# Tuning a minibinder against a DUF1902 protein

The starting design is an 89-residue minibinder that lays its second and third helices against a DUF1902 domain-containing protein from Pseudomonadota. Helix 3 covers a largely hydrophobic patch, with arginines reaching acidic groups on either side. Nothing here has been measured: structures and outcomes alike are computed.

Target sequence: MNPVIVVKAAFDAEAGVWIIESSDVHGLRIEAPTLEALVERIPVAIQDLLGTDLSDDALIDTPIEVIAHAGTRVRLSLAA

Starting design: NALALFGLGEDDWLGREILRLAEKAENPNITLEELRELIKEFIRYVDENESQLSRAHRRVARRFYFWLVLRRERRLREELRRRAARAAQ

This is the structural model for those sequences.
């Protein structure tokens, strides 16, 4: 059982989206409008990057830990 | 065309590469292995040109990368359905 894949996410305020700040898996360059959506996209993208196909590597069940930096830079009255 | 989805013109150097790869990815005969190779090719292209990427380019690259990923994922799910149907016979 291999250790956890760690992915760090950050909010890019100028683009208004969450992006991958760093990742144990090289080439993971994705964005999403919410952190929840980003977390949903990460396994799909990583599965492709690791070269795993469900037909060949369905037994690989490596956990992915997403660490997010959600600062207080966003004004609460403008959050909608 | 794929360029309209990402907001780049046909004269943009990244836009031209995206159009080239998207045409290959949209080929109905493309294999899952070929799709994976296209994704790797795009990753290498972005890496090789990192210093030339504007902010707009970086966003387009992220969106196109995931567009390719979703396309391959859909093809994988279709293949798994076909295998499950055959196994049930």

Each design modifies the parent sequence, meaning the best so far. Residues belong to the binder unless marked as the target's.

## 1. Arg62→Tyr

Arg62, on helix 3, lies against target Ile19, Arg29 and Ile30 and forms a salt bridge with target Glu31. With tyrosine, predicted affinity is far lower and no reliable pose emerges. A rigid, neutral ring probably cannot reproduce arginine's fit and charge.

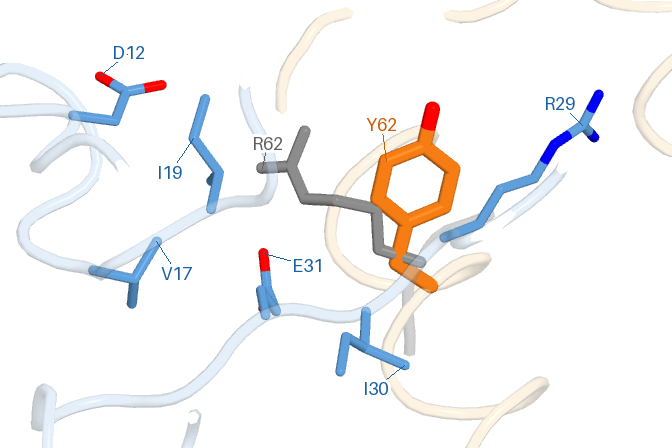
Arg62→Tyr, with the old side chain gray, the new one orange, and target residues including Ile19 and Glu31 blue. Only one of the repeated predictions is pictured each time, with dashes for its possible hydrogen bonds; some don't hold up in repeat predictions, and the text doesn't count them.

## 2. Phe66→Met

Phe66, a turn further along, rests on target Ile30 and Arg41. The calculation strongly disfavors methionine and cannot place the binder confidently. This patch may need a broad, flat ring.

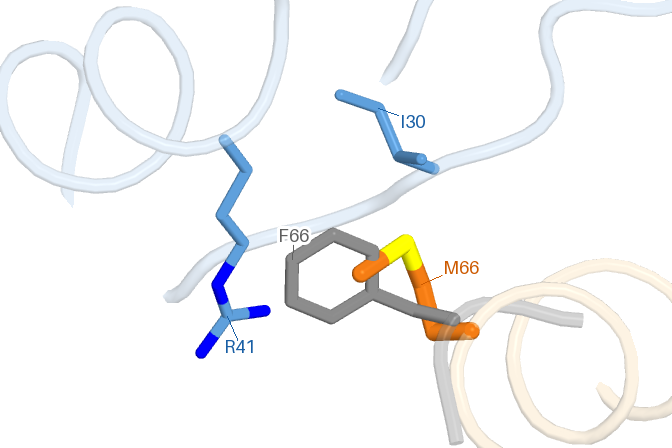
Phe66→Met beside target Ile30 and Arg41.

## 3. Arg83→Thr

Late in helix 3, Arg83 hydrogen-bonds to target Ser55. This design is predicted to bind more weakly. Threonine makes no lasting contact, presumably because it is too short.

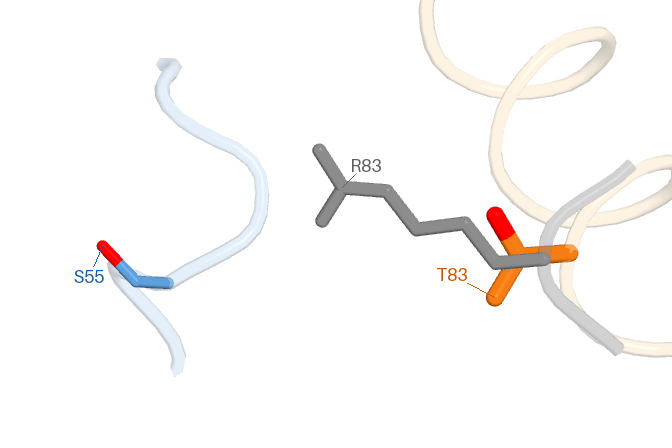
Arg83→Thr with target Ser55.

## 4. Arg72→Tyr

Arg72 on helix 3 pairs with target Asp48 and Asp53. Predicted affinity is much lower after the swap, and the pose is uncertain. Lost charge could contribute, as could a bulky ring fitting poorly between the carboxylates.

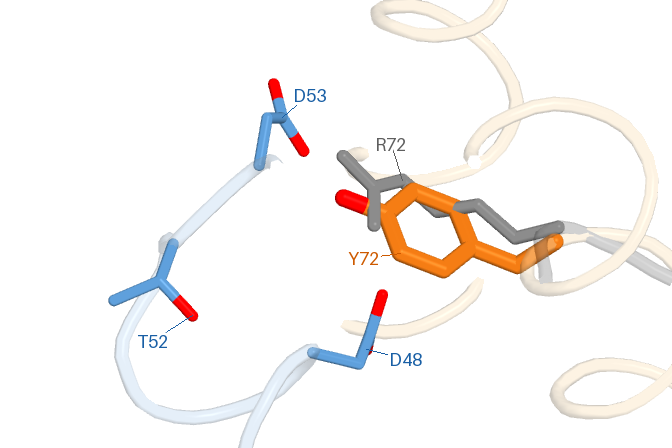
Arg72→Tyr overlaid on the parent's pose, near target Asp48 and Asp53.

## 5. Arg62→Trp/Arg72→Leu

These arginines supply salt bridges to target Glu31, Asp48 and Asp53. The pair of swaps is heavily disfavored by the calculation, with no dependable pose. Hydrophobic groups probably suit these acids poorly, though neither swap can be blamed alone.

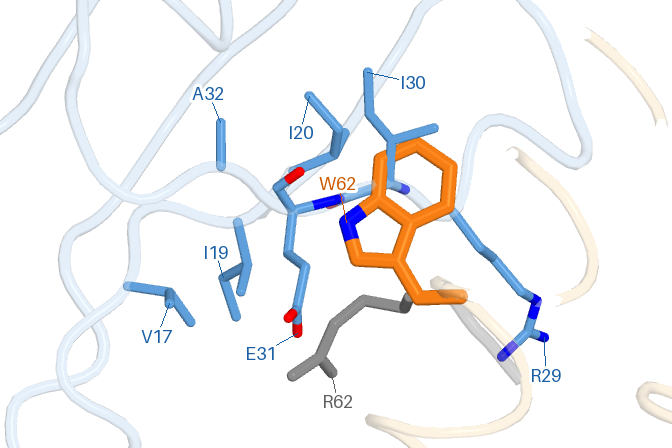
Arg62→Trp overlaid on the parent's pose, near target Ile19, Arg29 and Glu31.

## 6. Tyr65→Val

Tyr65 on helix 3 covers target Arg29, Ile30, Ala45 and Leu49. The valine design is predicted to bind far more weakly. It yields no trustworthy pose, so the contacts cannot say why.

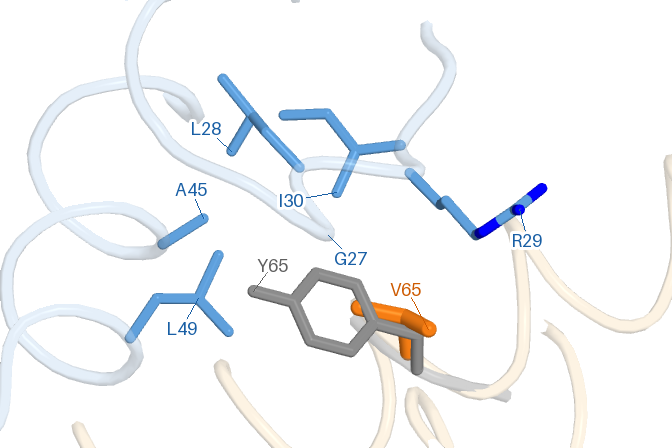
Tyr65→Val among target Arg29, Ile30, Ala45 and Leu49.

## 7. Arg36→Leu

From helix 2, Arg36 hydrogen-bonds to the backbone of target Gly51 and pairs with target Asp53. Leucine gives lower predicted affinity. It only grazes target Asp48 and Gly51, while Arg72 and Leu76 lose target Asp53, suggesting that Arg36 helps position this loop.

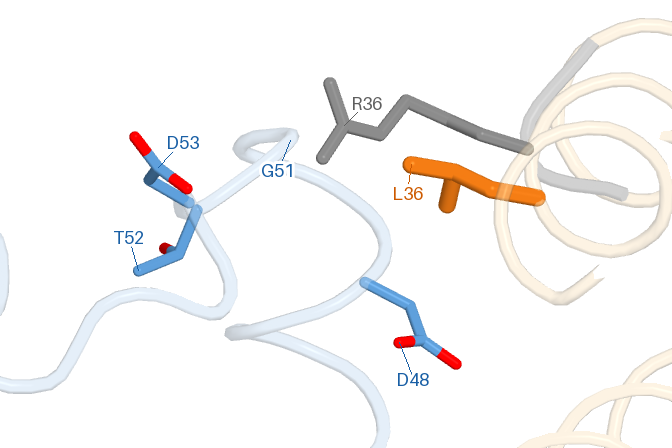
Arg36→Leu beside target Asp48, Gly51 and Asp53.

## 8. Tyr65→Asp

A small acid replaces the ring lying over target Ile30, Ala45 and Leu49. Predicted affinity is far lower, with the pose unresolved. Burying a charge against nonpolar residues is probably costly.

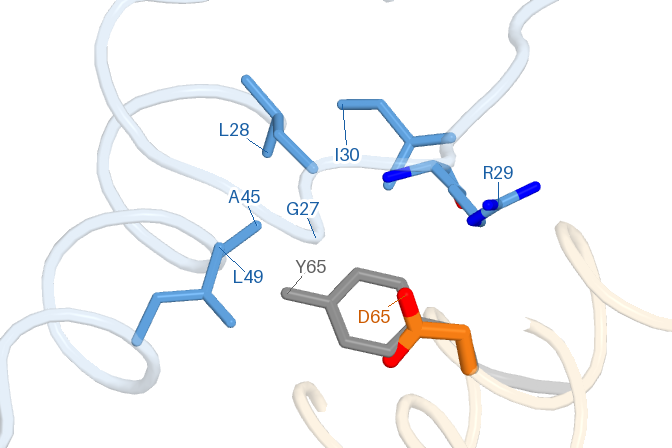
Tyr65→Asp overlaid on the parent's pose, near target Ile30, Ala45 and Leu49.

## 9. Arg62→Glu/Phe66→Leu

Arg62 pairs with target Glu31, and Phe66 covers target Ile30 and Arg41. The calculation strongly disfavors this design and finds no convincing pose. Repulsion between glutamates and loss of the ring are both plausible causes.

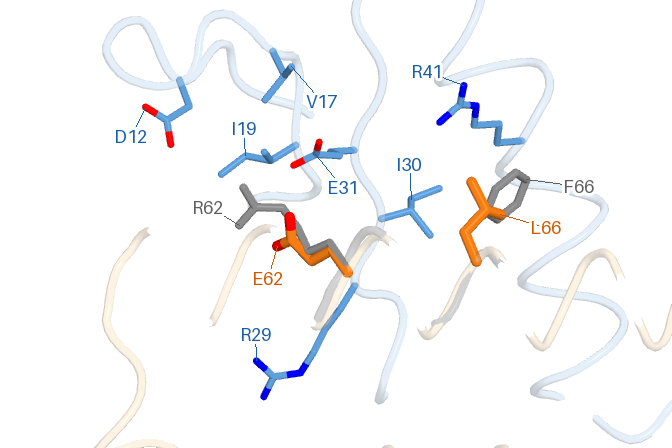
Arg62→Glu/Phe66→Leu overlaid on the parent's pose, near target Ile30, Glu31 and Arg41.

## 10. Phe66→Gln

An amide replaces the ring against target Ile30 and Arg41. Binding is predicted to be much weaker, and placement is uncertain. As with methionine, a flexible chain seems a poor substitute for an aromatic face.

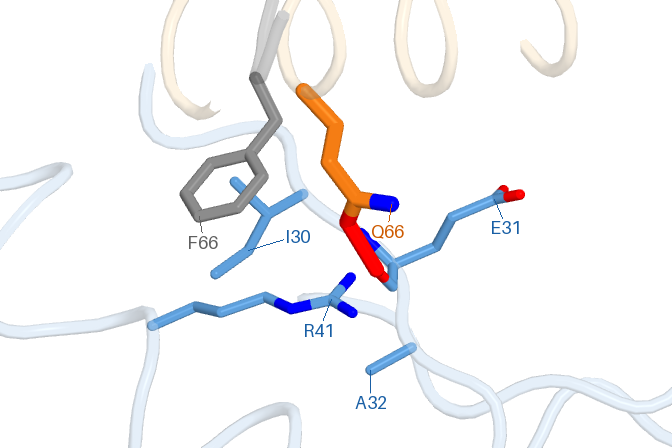
Phe66→Gln near target Ile30 and Arg41.

## 11. Arg55→Trp

Early in helix 3, Arg55 bridges target Asp12 and Glu14. Tryptophan leaves predicted affinity far lower, without a settled pose. This acidic pair likely wants a positive partner.

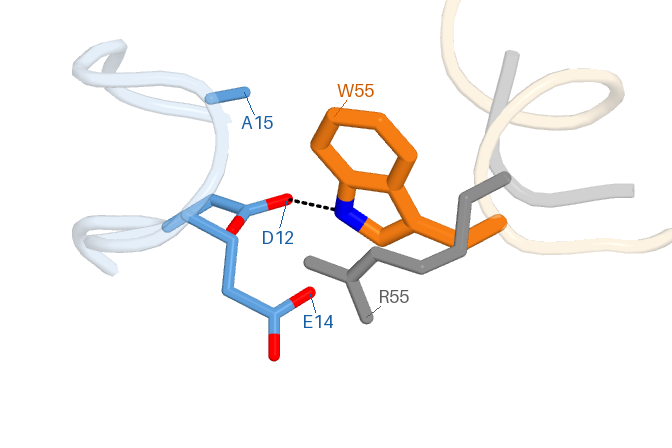
Arg55→Trp with target Asp12, Glu14 and Ala15.

## 12. Glu50→Arg

Glu50 on helix 2 forms a salt bridge with target Arg29. The reversal is strongly disfavored by the calculation, and the starting design remains the parent sequence. No reliable pose appears, perhaps because the two arginines repel.

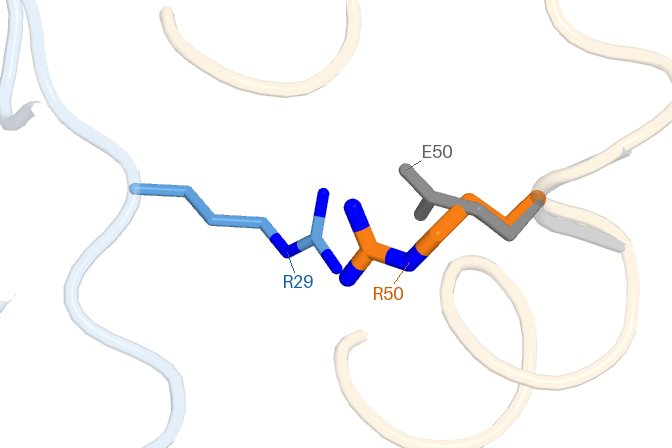
Glu50→Arg overlaid on the parent's pose, beside target Arg29.

## 13. Arg59→Gln/Phe66→Trp

On helix 3, Arg59 pairs with target Glu31, while Phe66 sits on target Ile30 and Arg41. This design is predicted to bind more tightly and becomes the parent sequence.

Trp66 keeps both contacts and adds target Val44, whereas Gln59 only brushes target Ala15 and Glu31. Elsewhere, Arg83 gains target Leu54, Tyr65 loses target Leu49, and Val69 loses target Val44. The larger ring plausibly helps, but neither swap is tested alone.

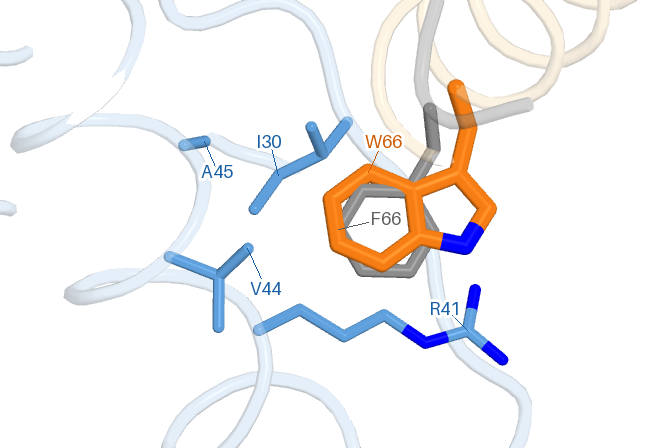
Phe66→Trp against target Ile30, Arg41 and Val44.

## 14. Tyr65→Leu

Tyr65 now touches target Arg29, Ile30 and Ala45. With leucine, predicted affinity is much lower. There is no dependable pose to interpret, but hydrophobicity alone appears insufficient here.

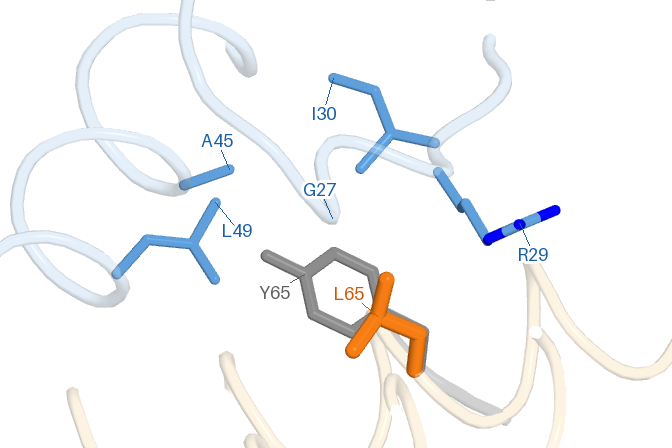
Tyr65→Leu overlaid on the parent's pose, near target Arg29, Ile30 and Ala45.

## 15. Gln59→His

Gln59 makes only glancing contact with target Ala15 and Glu31. Histidine is favored by the calculation and carried forward. It settles against both and hydrogen-bonds to target Asp12 and Glu31, while Arg63 regains target Glu31. The compact ring probably presents its nitrogens well to the two acids.

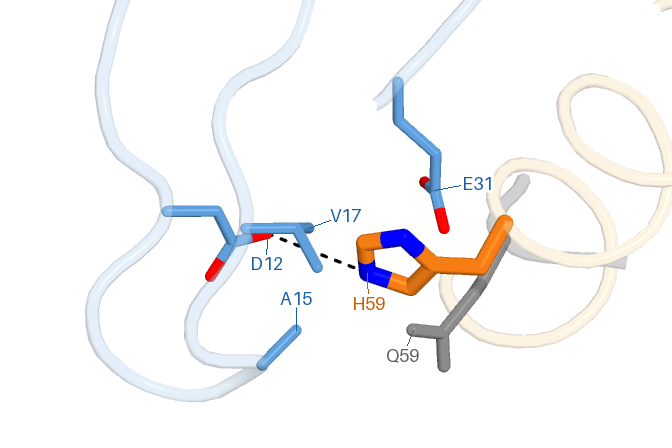
Gln59→His among target Asp12, Ala15 and Glu31.

## 16. Glu50→Trp/Arg72→Gly

Glu50 pairs with target Arg29, and Arg72 with target Asp48. Predicted affinity is about unchanged, so the parent sequence stays.

Trp50 leans on target Arg29, Gly72 has no steady partner, and Arg62 loses its salt bridge. Meanwhile Arg36 pairs with target Asp48, and Val69 meets target Val44 and Ala45. Gains and losses may cancel.

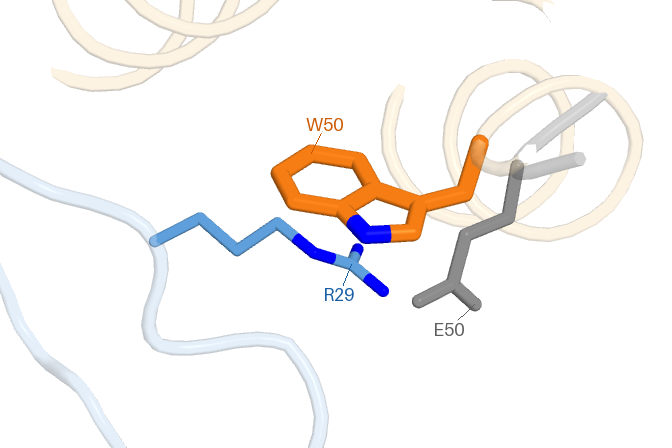
Glu50→Trp beside target Arg29.

## 17. Arg55→Lys/Arg62→Lys

Arg55 bridges target Asp12 and Glu14, while Arg62 spans target Ile19, Arg29, Ile30 and Glu31. Although charge is preserved, the design is predicted to bind far more weakly.

Lys55 keeps only the bridge to target Glu14, and Lys62 loses target Ile19 and the bridge to target Glu31. Arginine's flat guanidinium group, with its spread of hydrogen-bond donors, likely matters at one or both sites.

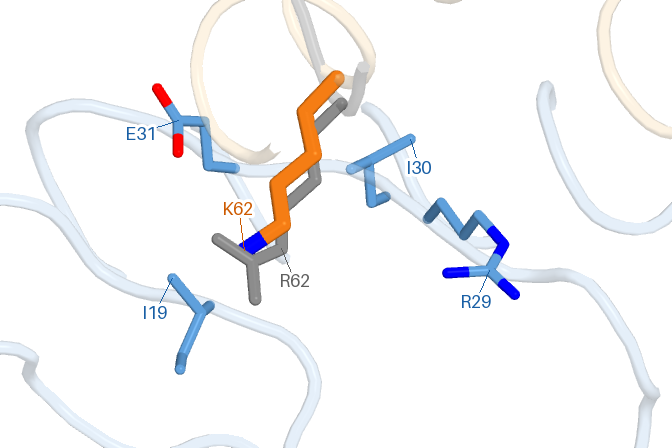
Arg62→Lys with target Ile19, Arg29, Ile30 and Glu31.

## 18. Tyr65→Thr

Tyr65 rests against target Arg29, Ile30 and Ala45. Predicted affinity is higher with threonine, and the swap is kept.

Thr65 merely skims target Gly27, Arg29 and Ile30. However, Ile43 regains target Gly27 and Val69 regains target Val44 and Ala45, while Glu50 loses its salt bridge. The helices may seat more closely, but the contacts do not explain why similarly sized valine fares so badly. Threonine's hydroxyl or the different parent sequence could be responsible.

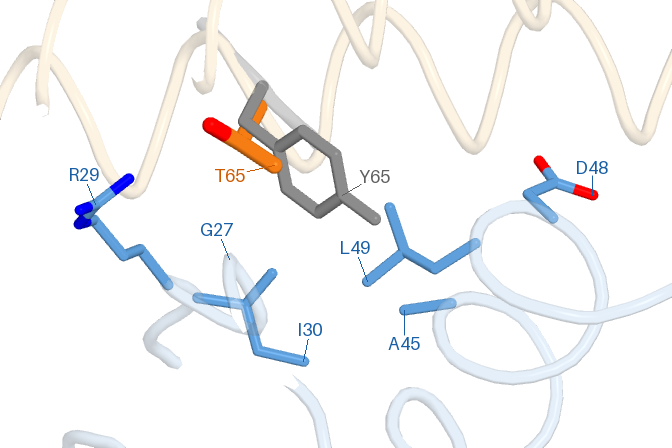
Tyr65→Thr near target Gly27, Arg29 and Ile30.

## What this target wants

The best design overall is design 18, carrying Arg59→His/Tyr65→Thr/Phe66→Trp. Its predicted affinity is far higher than the starting design's, and its interface is modelled confidently.

Final sequence: NALALFGLGEDDWLGREILRLAEKAENPNITLEELRELIKEFIRYVDENESQLSRAHRHVARRFTWWLVLRRERRLREELRRRAARAAQ

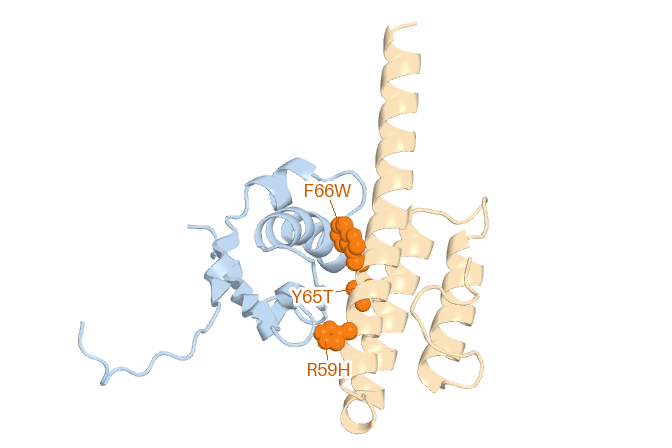
The final complex, with the target pale blue, the binder pale orange, and side chains changed from the start as orange spheres.

The predictions favor an interface carried mainly by helix 3. Facing target Asp12, Glu14 and Glu31, they prefer arginines at binder positions 55 and 62, with a hydrogen-bonding histidine at 59. Position 66 suits an aromatic ring over target Ile30 and Arg41, with tryptophan in the best combination. Toward the other end, Arg36 and Arg83 are favored over the shorter replacements tried.

Position 65 favors threonine in the final setting, but smaller is no general rule: valine, aspartate and leucine are all strongly disfavored in earlier parents. The salt bridges at 50 and 72 appear dispensable in at least one combination.

The calculations argue against arginine at 50, tyrosine at 62 or 72, tryptophan at 55, nonaromatic side chains at 66, and lysines replacing both Arg55 and Arg62.